Putting a nanobody on a helix crowded with lysine and arginine

Some protein surfaces offer a binder an obvious greasy pocket. This one does not. The target is a DUF4890 domain-containing protein from Bacteroidota, and the site is helical, studded with lysines and arginines, with only small patches of threonine, alanine, isoleucine and valine between them. A binder has to answer a great deal of positive charge and still find something to rest against. The binder here is a nanobody, which reaches its target mainly through three loops: CDR1, CDR2 and CDR3.

Nothing here was tested in the lab: the structures and the outcomes are all computed.

Target sequence: MKKLIILGAFILTAGLVSAQTQTKKVNQRQKNQTERITKGVKSGELTKKETKNLARQQRDIRRTKRAAKSDGKVTKKERAVIHSKQNAASRNIKRKKNNDRSRN
Starting nanobody: QVKLEESGGGLVQAGGSLRLSCAASERPDDFYGMAWFRQAPGAEREFVAVILWSDGDTYYADSVKGRFTISRDNAKVTVYLQMNNLKREDTAVYFCAVLPGFYPYDDLEEYDYWGQGTQVTVSS

Structure prediction before any mutation:
Amino acid sequence: MKKLIILGAFILTAGLVSAQTQTKKVNQRQKNQTERITKGVKSGELTKKETKNLARQQRDIRRTKRAAKSDGKVTKKERAVIHSKQNAASRNIKRKKNNDRSRN
Amino acid sequence: QVKLEESGGGLVQAGGSLRLSCAASERPDDFYGMAWFRQAPGAEREFVAVILWSDGDTYYADSVKGRFTISRDNAKVTVYLQMNNLKREDTAVYFCAVLPGFYPYDDLEEYDYWGQGTQVTVSS
Repeated sequence: MKKLIILGAFILTAGLVSAQTQTKKVNQRQKNQTERITKGVKSGELTKKETKNLARQQRDIRRTKRAAKSDGKVTKKERAVIHSKQNAASRNIKRKKNNDRSRN
Repeated sequence: QVKLEESGGGLVQAGGSLRLSCAASERPDDFYGMAWFRQAPGAEREFVAVILWSDGDTYYADSVKGRFTISRDNAKVTVYLQMNNLKREDTAVYFCAVLPGFYPYDDLEEYDYWGQGTQVTVSS
């Protein structure tokens, strides 16, 4: 088979499978970030105010994902936007668990 | 897309009991459990109880601890609220909602999917 035909077939097949499973990595990152926030709340590393701040970011991520999924297809560009928001949230979780904890 | 349908509200005398039910039409993508909120006349909607779907852990508002019990049906996306020893202060519209992430479970701004509510009226 020609290399181009193989790549084209794989792209189309991967695109269809990716469309049906397009948020798998996003979903795993949401689960992981939820666990990080949960641990920070239970350990006392996160204050109530910090938890609300982090929750607002997670809410934005959930709603962005929902909007992207609304037509049954999630584009590569839409996933990149969600991952960018998840990157910012990941940095914020780390910062608040390490730097914003009240000792009093 | 997901629709929540509450039932079981009504008029009851103080000291009485009611059991509320809420069924979801499907399990949404972001689903960690289900919760009950309530709204008394002239008040803001407030947290009542939540149950986590994975392990059945429950959390309650202080005002209802020991009187209300939240439970679930593992085979369905259905949550229940058993309300015992009802007081006049429990009079409200009770709303079911889907918990999309574990924390904060008591903040109504985190919830995207709500039922239409069922009225509970406690007569003195």

Residues are numbered sequentially along each chain, not by an antibody scheme. In the starting model, the binder's CDR1 places Asp29 and Asp30 near target Lys65, and Tyr32 against target Thr34. In CDR3, Glu109, Glu110 and Asp112 pair with target arginines, while Phe102 and Tyr103 lie over target Thr38. Each trial changes the best design so far, called the reference.

The first trial makes two edits in CDR3: proline 104 to leucine and tyrosine 111 to arginine. The pair ranks lower, and the reference stays. Pro104 only grazes target Ala55, and Tyr111 only grazes target Arg63. The variant has no reliable modelled pose, so its contacts cannot explain the result. One plausible factor is that Arg111 brings positive charge to an already positive surface.

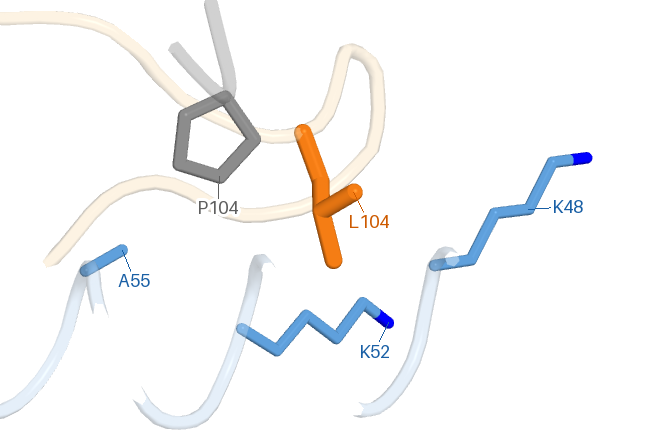
Proline 104 to leucine, laid onto the earlier design's pose, with the old side chain gray, the new one orange and target Lys48, Lys52 and Ala55 blue. In every panel, a dashed line is a polar contact in that particular model; the text goes by what most predictions agree on, which may be fewer bonds.

The next trial combines aspartate 30 to tyrosine in CDR1 with proline 100 to asparagine and aspartate 112 to tryptophan in CDR3. It ranks far lower and is not kept. Asp30 pairs with target Lys65 and hydrogen-bonds to Gln30, Pro100 rests on Arg62, and Asp112 pairs with Arg63 and Arg66. Again the model settles on no trustworthy pose. Losing two acids facing a basic surface probably hurts, though the trial cannot divide the blame.

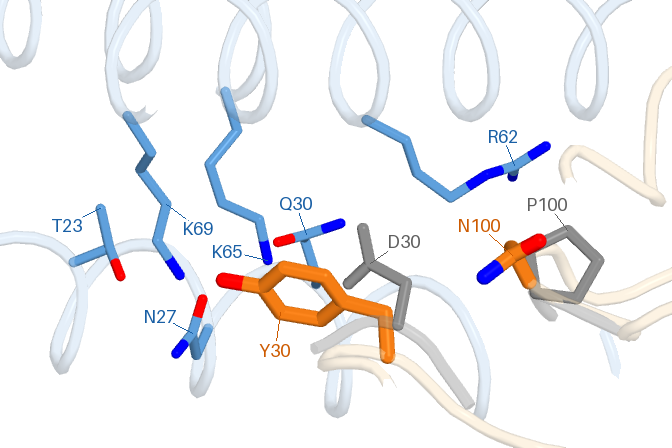
Aspartate 30 to tyrosine and proline 100 to asparagine, laid onto the earlier design's pose, near target Thr23, Asn27, Gln30, Arg62, Lys65 and Lys69.

Serine 54 to leucine in CDR2 is tried together with proline 100 to leucine and tyrosine 103 to phenylalanine in CDR3. This trio ranks lower, so the reference holds. Leu100 still covers target Arg62, Phe103 still covers Thr38 and Val41, and position 54 has no lasting contact before or after. What disappears lies elsewhere: Asp30's hydrogen bond to Gln30 and Glu110's backbone hydrogen bond to Arg62. Those losses may contribute, but no single edit can be held responsible.

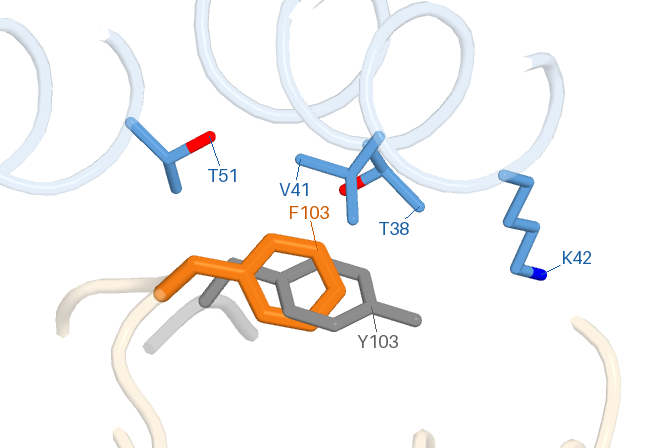
Tyrosine 103 to phenylalanine, with target Thr38, Val41, Lys42 and Thr51.

Now a single edit in CDR3, glutamate 109 to alanine. It is predicted to be neutral and is not carried forward. Glu109 forms a salt bridge with target Arg59, which alanine cannot do. In the new model the backbone at 109 hydrogen-bonds to Arg63 instead, which may offset the lost charge pair.

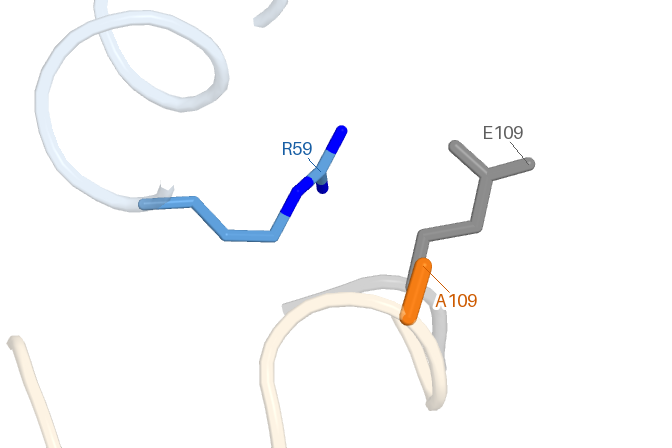
Glutamate 109 to alanine, beside target Arg59.

Aspartate 107 to asparagine, also in CDR3, makes no real difference to the ranking, and the reference is unchanged. Neither side chain keeps a steady contact with the target, so removing this charge probably costs little because it is not engaged.

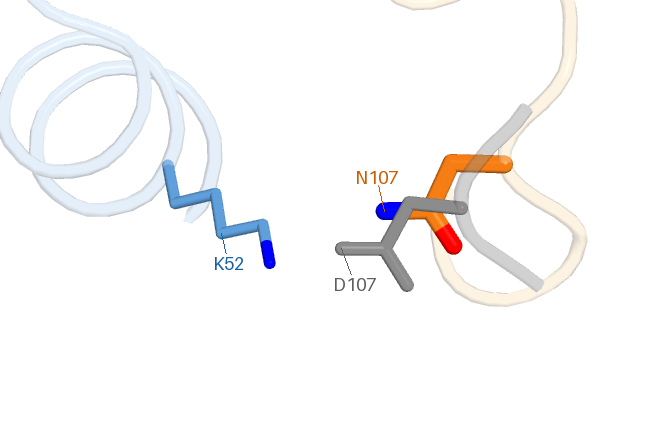
Aspartate 107 to asparagine, with target Lys52.

In CDR1, aspartate 30 to threonine comes out level with the reference, which stays. Threonine gives up the salt bridge with target Lys65 and the contact with Arg62, and rests on Gln30 instead. Elsewhere Tyr32 gains contact with Thr38, and Phe102 with Val41. These gains may compensate for the missing charge.

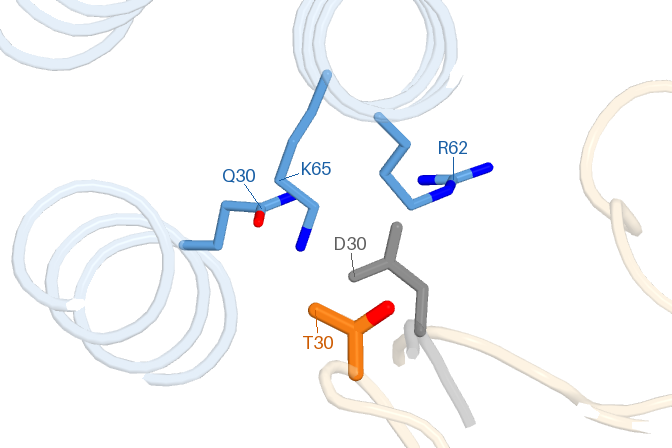
Aspartate 30 to threonine, with target Gln30, Arg62 and Lys65.

Aspartate 30 to asparagine is then paired with aspartate 107 to alanine. The modelled interaction is essentially unchanged, and neither edit is kept. Asn30 hydrogen-bonds to target Gln30 and Lys65 and still lies against Arg62, so polar contact may stand in for the lost charge. Position 107 again has no steady partner.

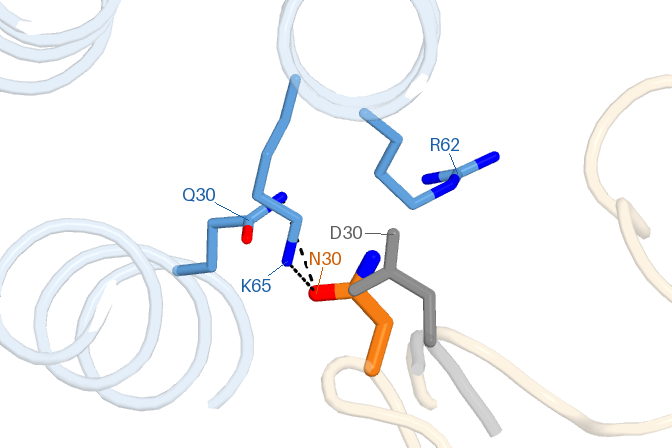
Aspartate 30 to asparagine, with target Gln30, Arg62 and Lys65.

Another trial changes aspartate 29 to histidine and aspartate 30 to arginine in CDR1, plus tyrosine 113 to aspartate in CDR3. The set is predicted to be strongly deleterious, and the reference remains. Asp29 pairs with target Lys65 and Lys69, Asp30 with Lys65, and Tyr113 hydrogen-bonds to Arg66 and lies against it. No dependable pose emerges for the variant. Replacing an acid with arginine beside lysines likely creates repulsion, but the three effects cannot be separated.

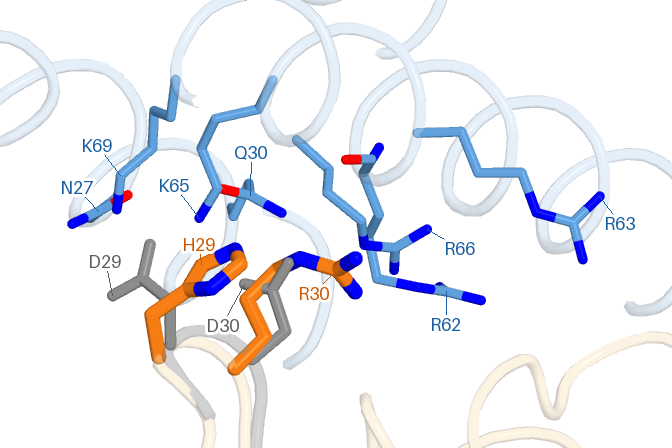
Aspartate 30 to arginine and aspartate 29 to histidine, laid onto the earlier design's pose, with target Asn27, Gln30, Arg62, Arg63, Lys65, Arg66 and Lys69.

Aspartate 30 to glutamate in CDR1 joins proline 100 to threonine in CDR3. The pair ranks higher, and both edits enter the reference. Glu30 keeps all of Asp30's contacts with target Gln30, Arg62 and Lys65. Thr100 still lies against Arg62 and adds a hydrogen bond to it, which may help. The whole pose also shifts: Phe102 moves from Thr38 towards Ile37, Ala55 and Gln58, and Glu110 loses its contacts with Arg62. Credit therefore stays with the pair.

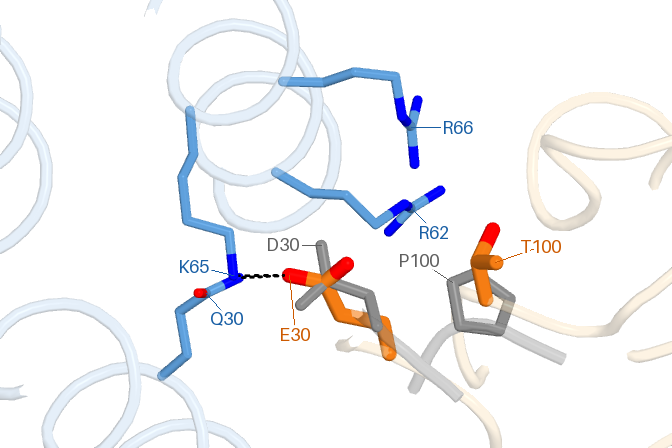
Aspartate 30 to glutamate and proline 100 to threonine, with target Gln30, Arg62, Lys65 and Arg66.

Against this new reference, tyrosine 32 to aspartate in CDR1 ranks far lower and is dropped. Tyr32 makes only light contact with target Thr34, and Asp32 makes none that lasts. Asp112 also loses a salt bridge with Arg62. The likely lesson is that an added acid is no substitute for an aromatic ring where it finds no basic partner.

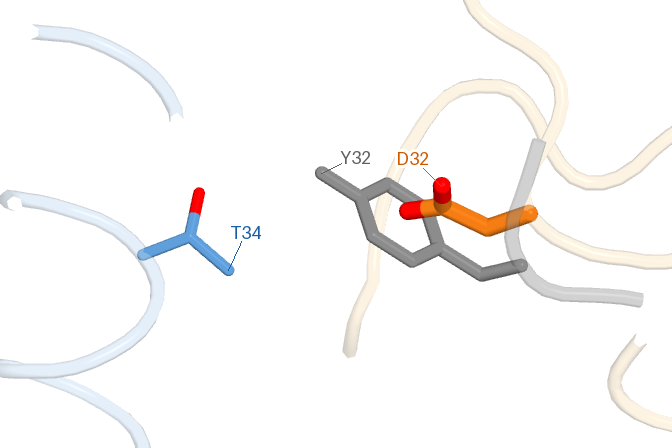
Tyrosine 32 to aspartate, near target Thr34.

Glycine 101 to valine, in CDR3, makes the modelled interaction much weaker, so glycine stays. Gly101 just brushes target Arg62, whereas Val101 sits against Ala55. Phe102 leaves Ile37, Ala55 and Gln58 for Thr38, even as Asp55 in CDR2 gains a salt bridge with Lys42. Perhaps the added bulk disturbs the loop.

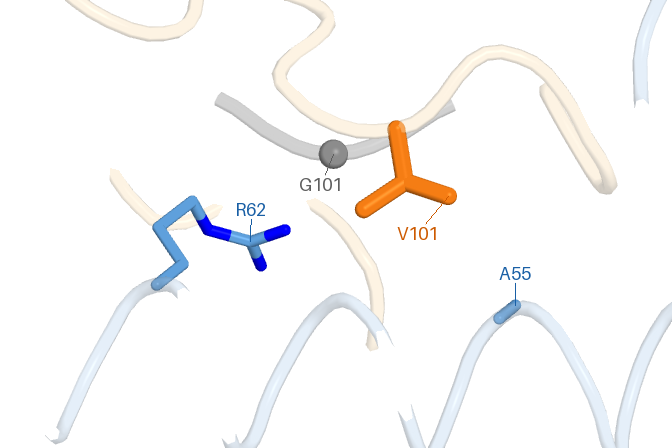
Glycine 101 to valine, with target Ala55 and Arg62.

Three CDR3 edits come next: threonine 100 to serine, glycine 101 to alanine and tyrosine 113 to asparagine. Together they are predicted to be deleterious, and none is kept. Ser100 still touches target Arg62 but loses the hydrogen bond, Ala101 behaves much like glycine, and Asn113 loses Tyr113's hydrogen bond to Arg66. The missing polar contacts may matter, despite a new salt bridge between Glu110 and Arg62.

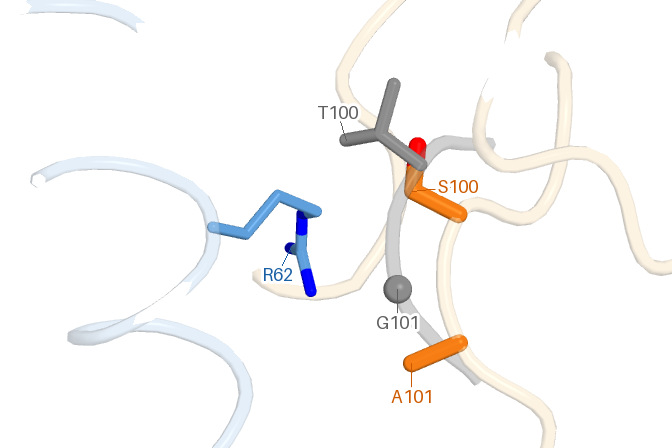
Threonine 100 to serine and glycine 101 to alanine, beside target Arg62.

Phenylalanine 102 to serine, a lone edit in CDR3, is predicted to be beneficial and is carried forward. On contacts alone this is surprising. Phe102 covers target Thr34, Ile37, Ala55 and Gln58, while Ser102 only skims the first three. Glu109 and Asp112 also lose contacts with Arg63. In return, Glu30 touches Gln30, Tyr32 reaches Lys31, and Asp55 pairs with Lys42. A small polar residue may simply suit this mostly polar surface better, but the contacts do not settle it.

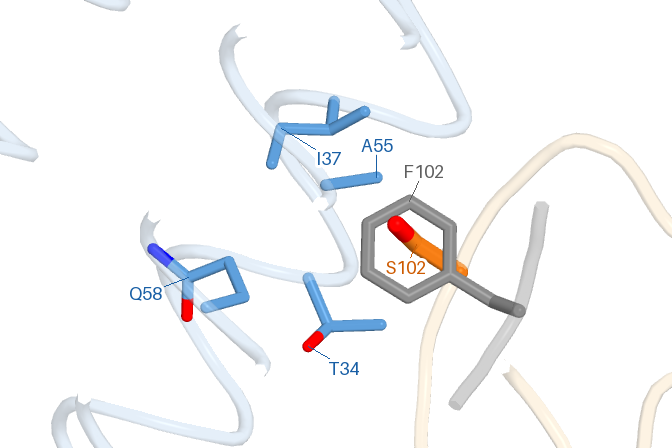
Phenylalanine 102 to serine, with target Thr34, Ile37, Ala55 and Gln58.

The following trial joins tyrosine 32 to phenylalanine in CDR1, leucine 52 to tryptophan in CDR2 and glutamate 109 to methionine in CDR3. This combination ranks higher, and all three edits are adopted. Phe32 keeps Tyr32's contacts with target Lys31 and Thr34, so the hydroxyl appears dispensable here. Trp52 still makes only slight contact with Thr38. Met109 loses the salt bridge with Arg63 but keeps its place against Arg59 and its backbone hydrogen bond to Arg62. Which edit drives the gain is unknown.

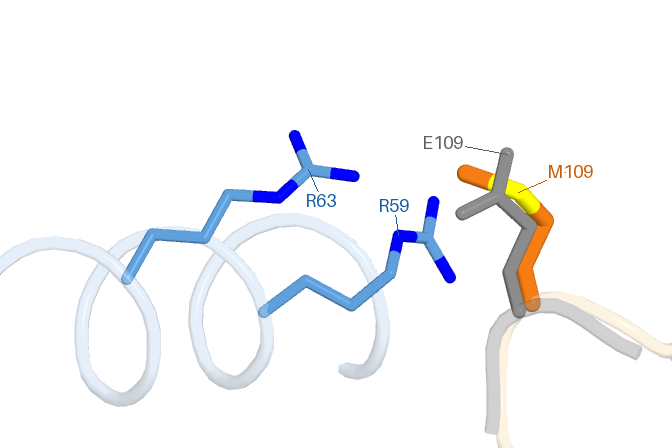
Glutamate 109 to methionine, with target Arg59 and Arg63.

Methionine 109 to valine follows, and it ranks far lower; methionine stays. Val109 loses both the contact with target Arg59 and the backbone hydrogen bond to Arg62, and Pro104 leaves Lys52. Valine's shorter, branched side chain may fit poorly. Size alone is not the answer, since alanine was neutral here in the original design.

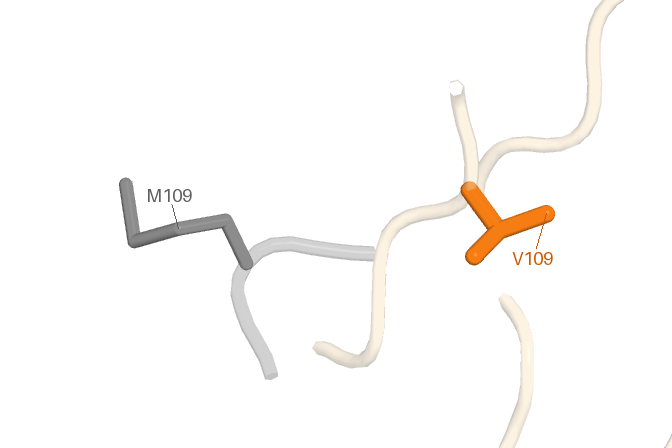
Methionine 109 to valine, the old binder laid onto the new pose, with no target residue close enough to be drawn.

The last trial changes tryptophan 52 to glutamine, methionine 109 to tyrosine and tyrosine 113 to tryptophan. The trio ranks lower, and the reference stands. Gln52 gains a hydrogen bond to target Lys42, Tyr109 keeps methionine's contacts with Arg59 and Arg62, and Trp113 touches Arg66 as lightly as tyrosine did. These contacts do not explain the drop.

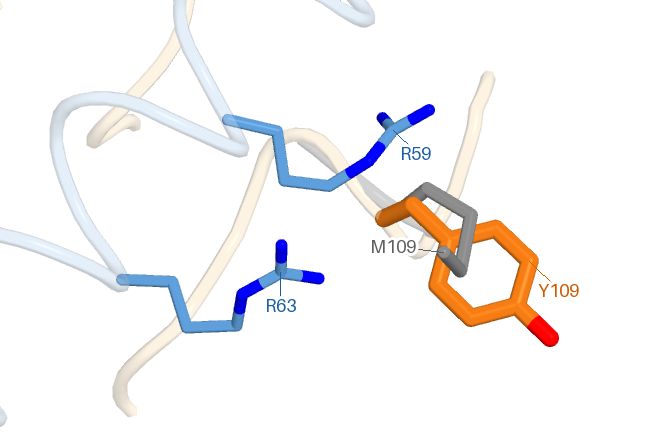
Methionine 109 to tyrosine, with target Arg59 and Arg63.

The best design therefore carries Glu30, Phe32, Trp52, Thr100, Ser102 and Met109, and it ranks far higher than the start.

Final nanobody: QVKLEESGGGLVQAGGSLRLSCAASERPDEFFGMAWFRQAPGAEREFVAVIWWSDGDTYYADSVKGRFTISRDNAKVTVYLQMNNLKREDTAVYFCAVLTGSYPYDDLMEYDYWGQGTQVTVSS

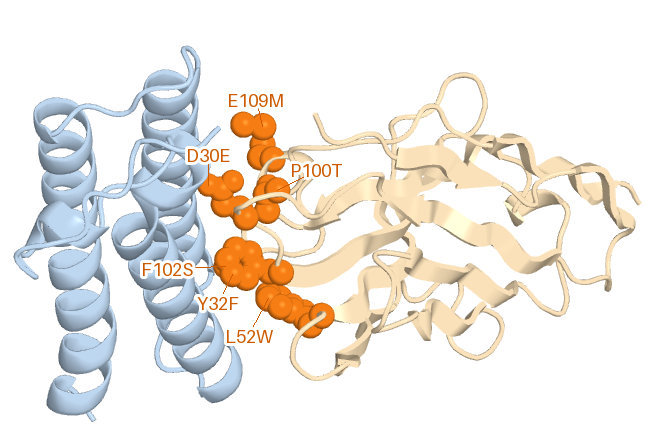
The whole final complex, with the target pale blue, the binder pale orange and the side chains that differ from the start shown as orange spheres.

What does this target want from a binder? Above all, the predictions favor acids that meet its basic residues: Asp29 and Glu30 towards Lys65, Asp57 towards Lys42, Glu110 towards Arg59, and Asp112 towards Arg62 and Arg66. Position 30 tolerated asparagine and threonine in the original design, but the sets that placed tyrosine or arginine there fell far.

Between the charges, position 32 favors an aromatic ring, and Tyr103 rests on Thr38 and Val41. Thr100 suits Arg62, though it arrived alongside Glu30. Position 102 favors small, polar serine over phenylalanine. At 109, methionine is favored over valine, while its advantage over glutamate was never isolated.

The predictions advise against valine at 101 or 109 and an acid at 32. They also urge caution about adding positive charge, although arginine was only ever tried alongside other edits. An acid helps where it has a basic partner; Asp107, without one, could be replaced at little predicted cost.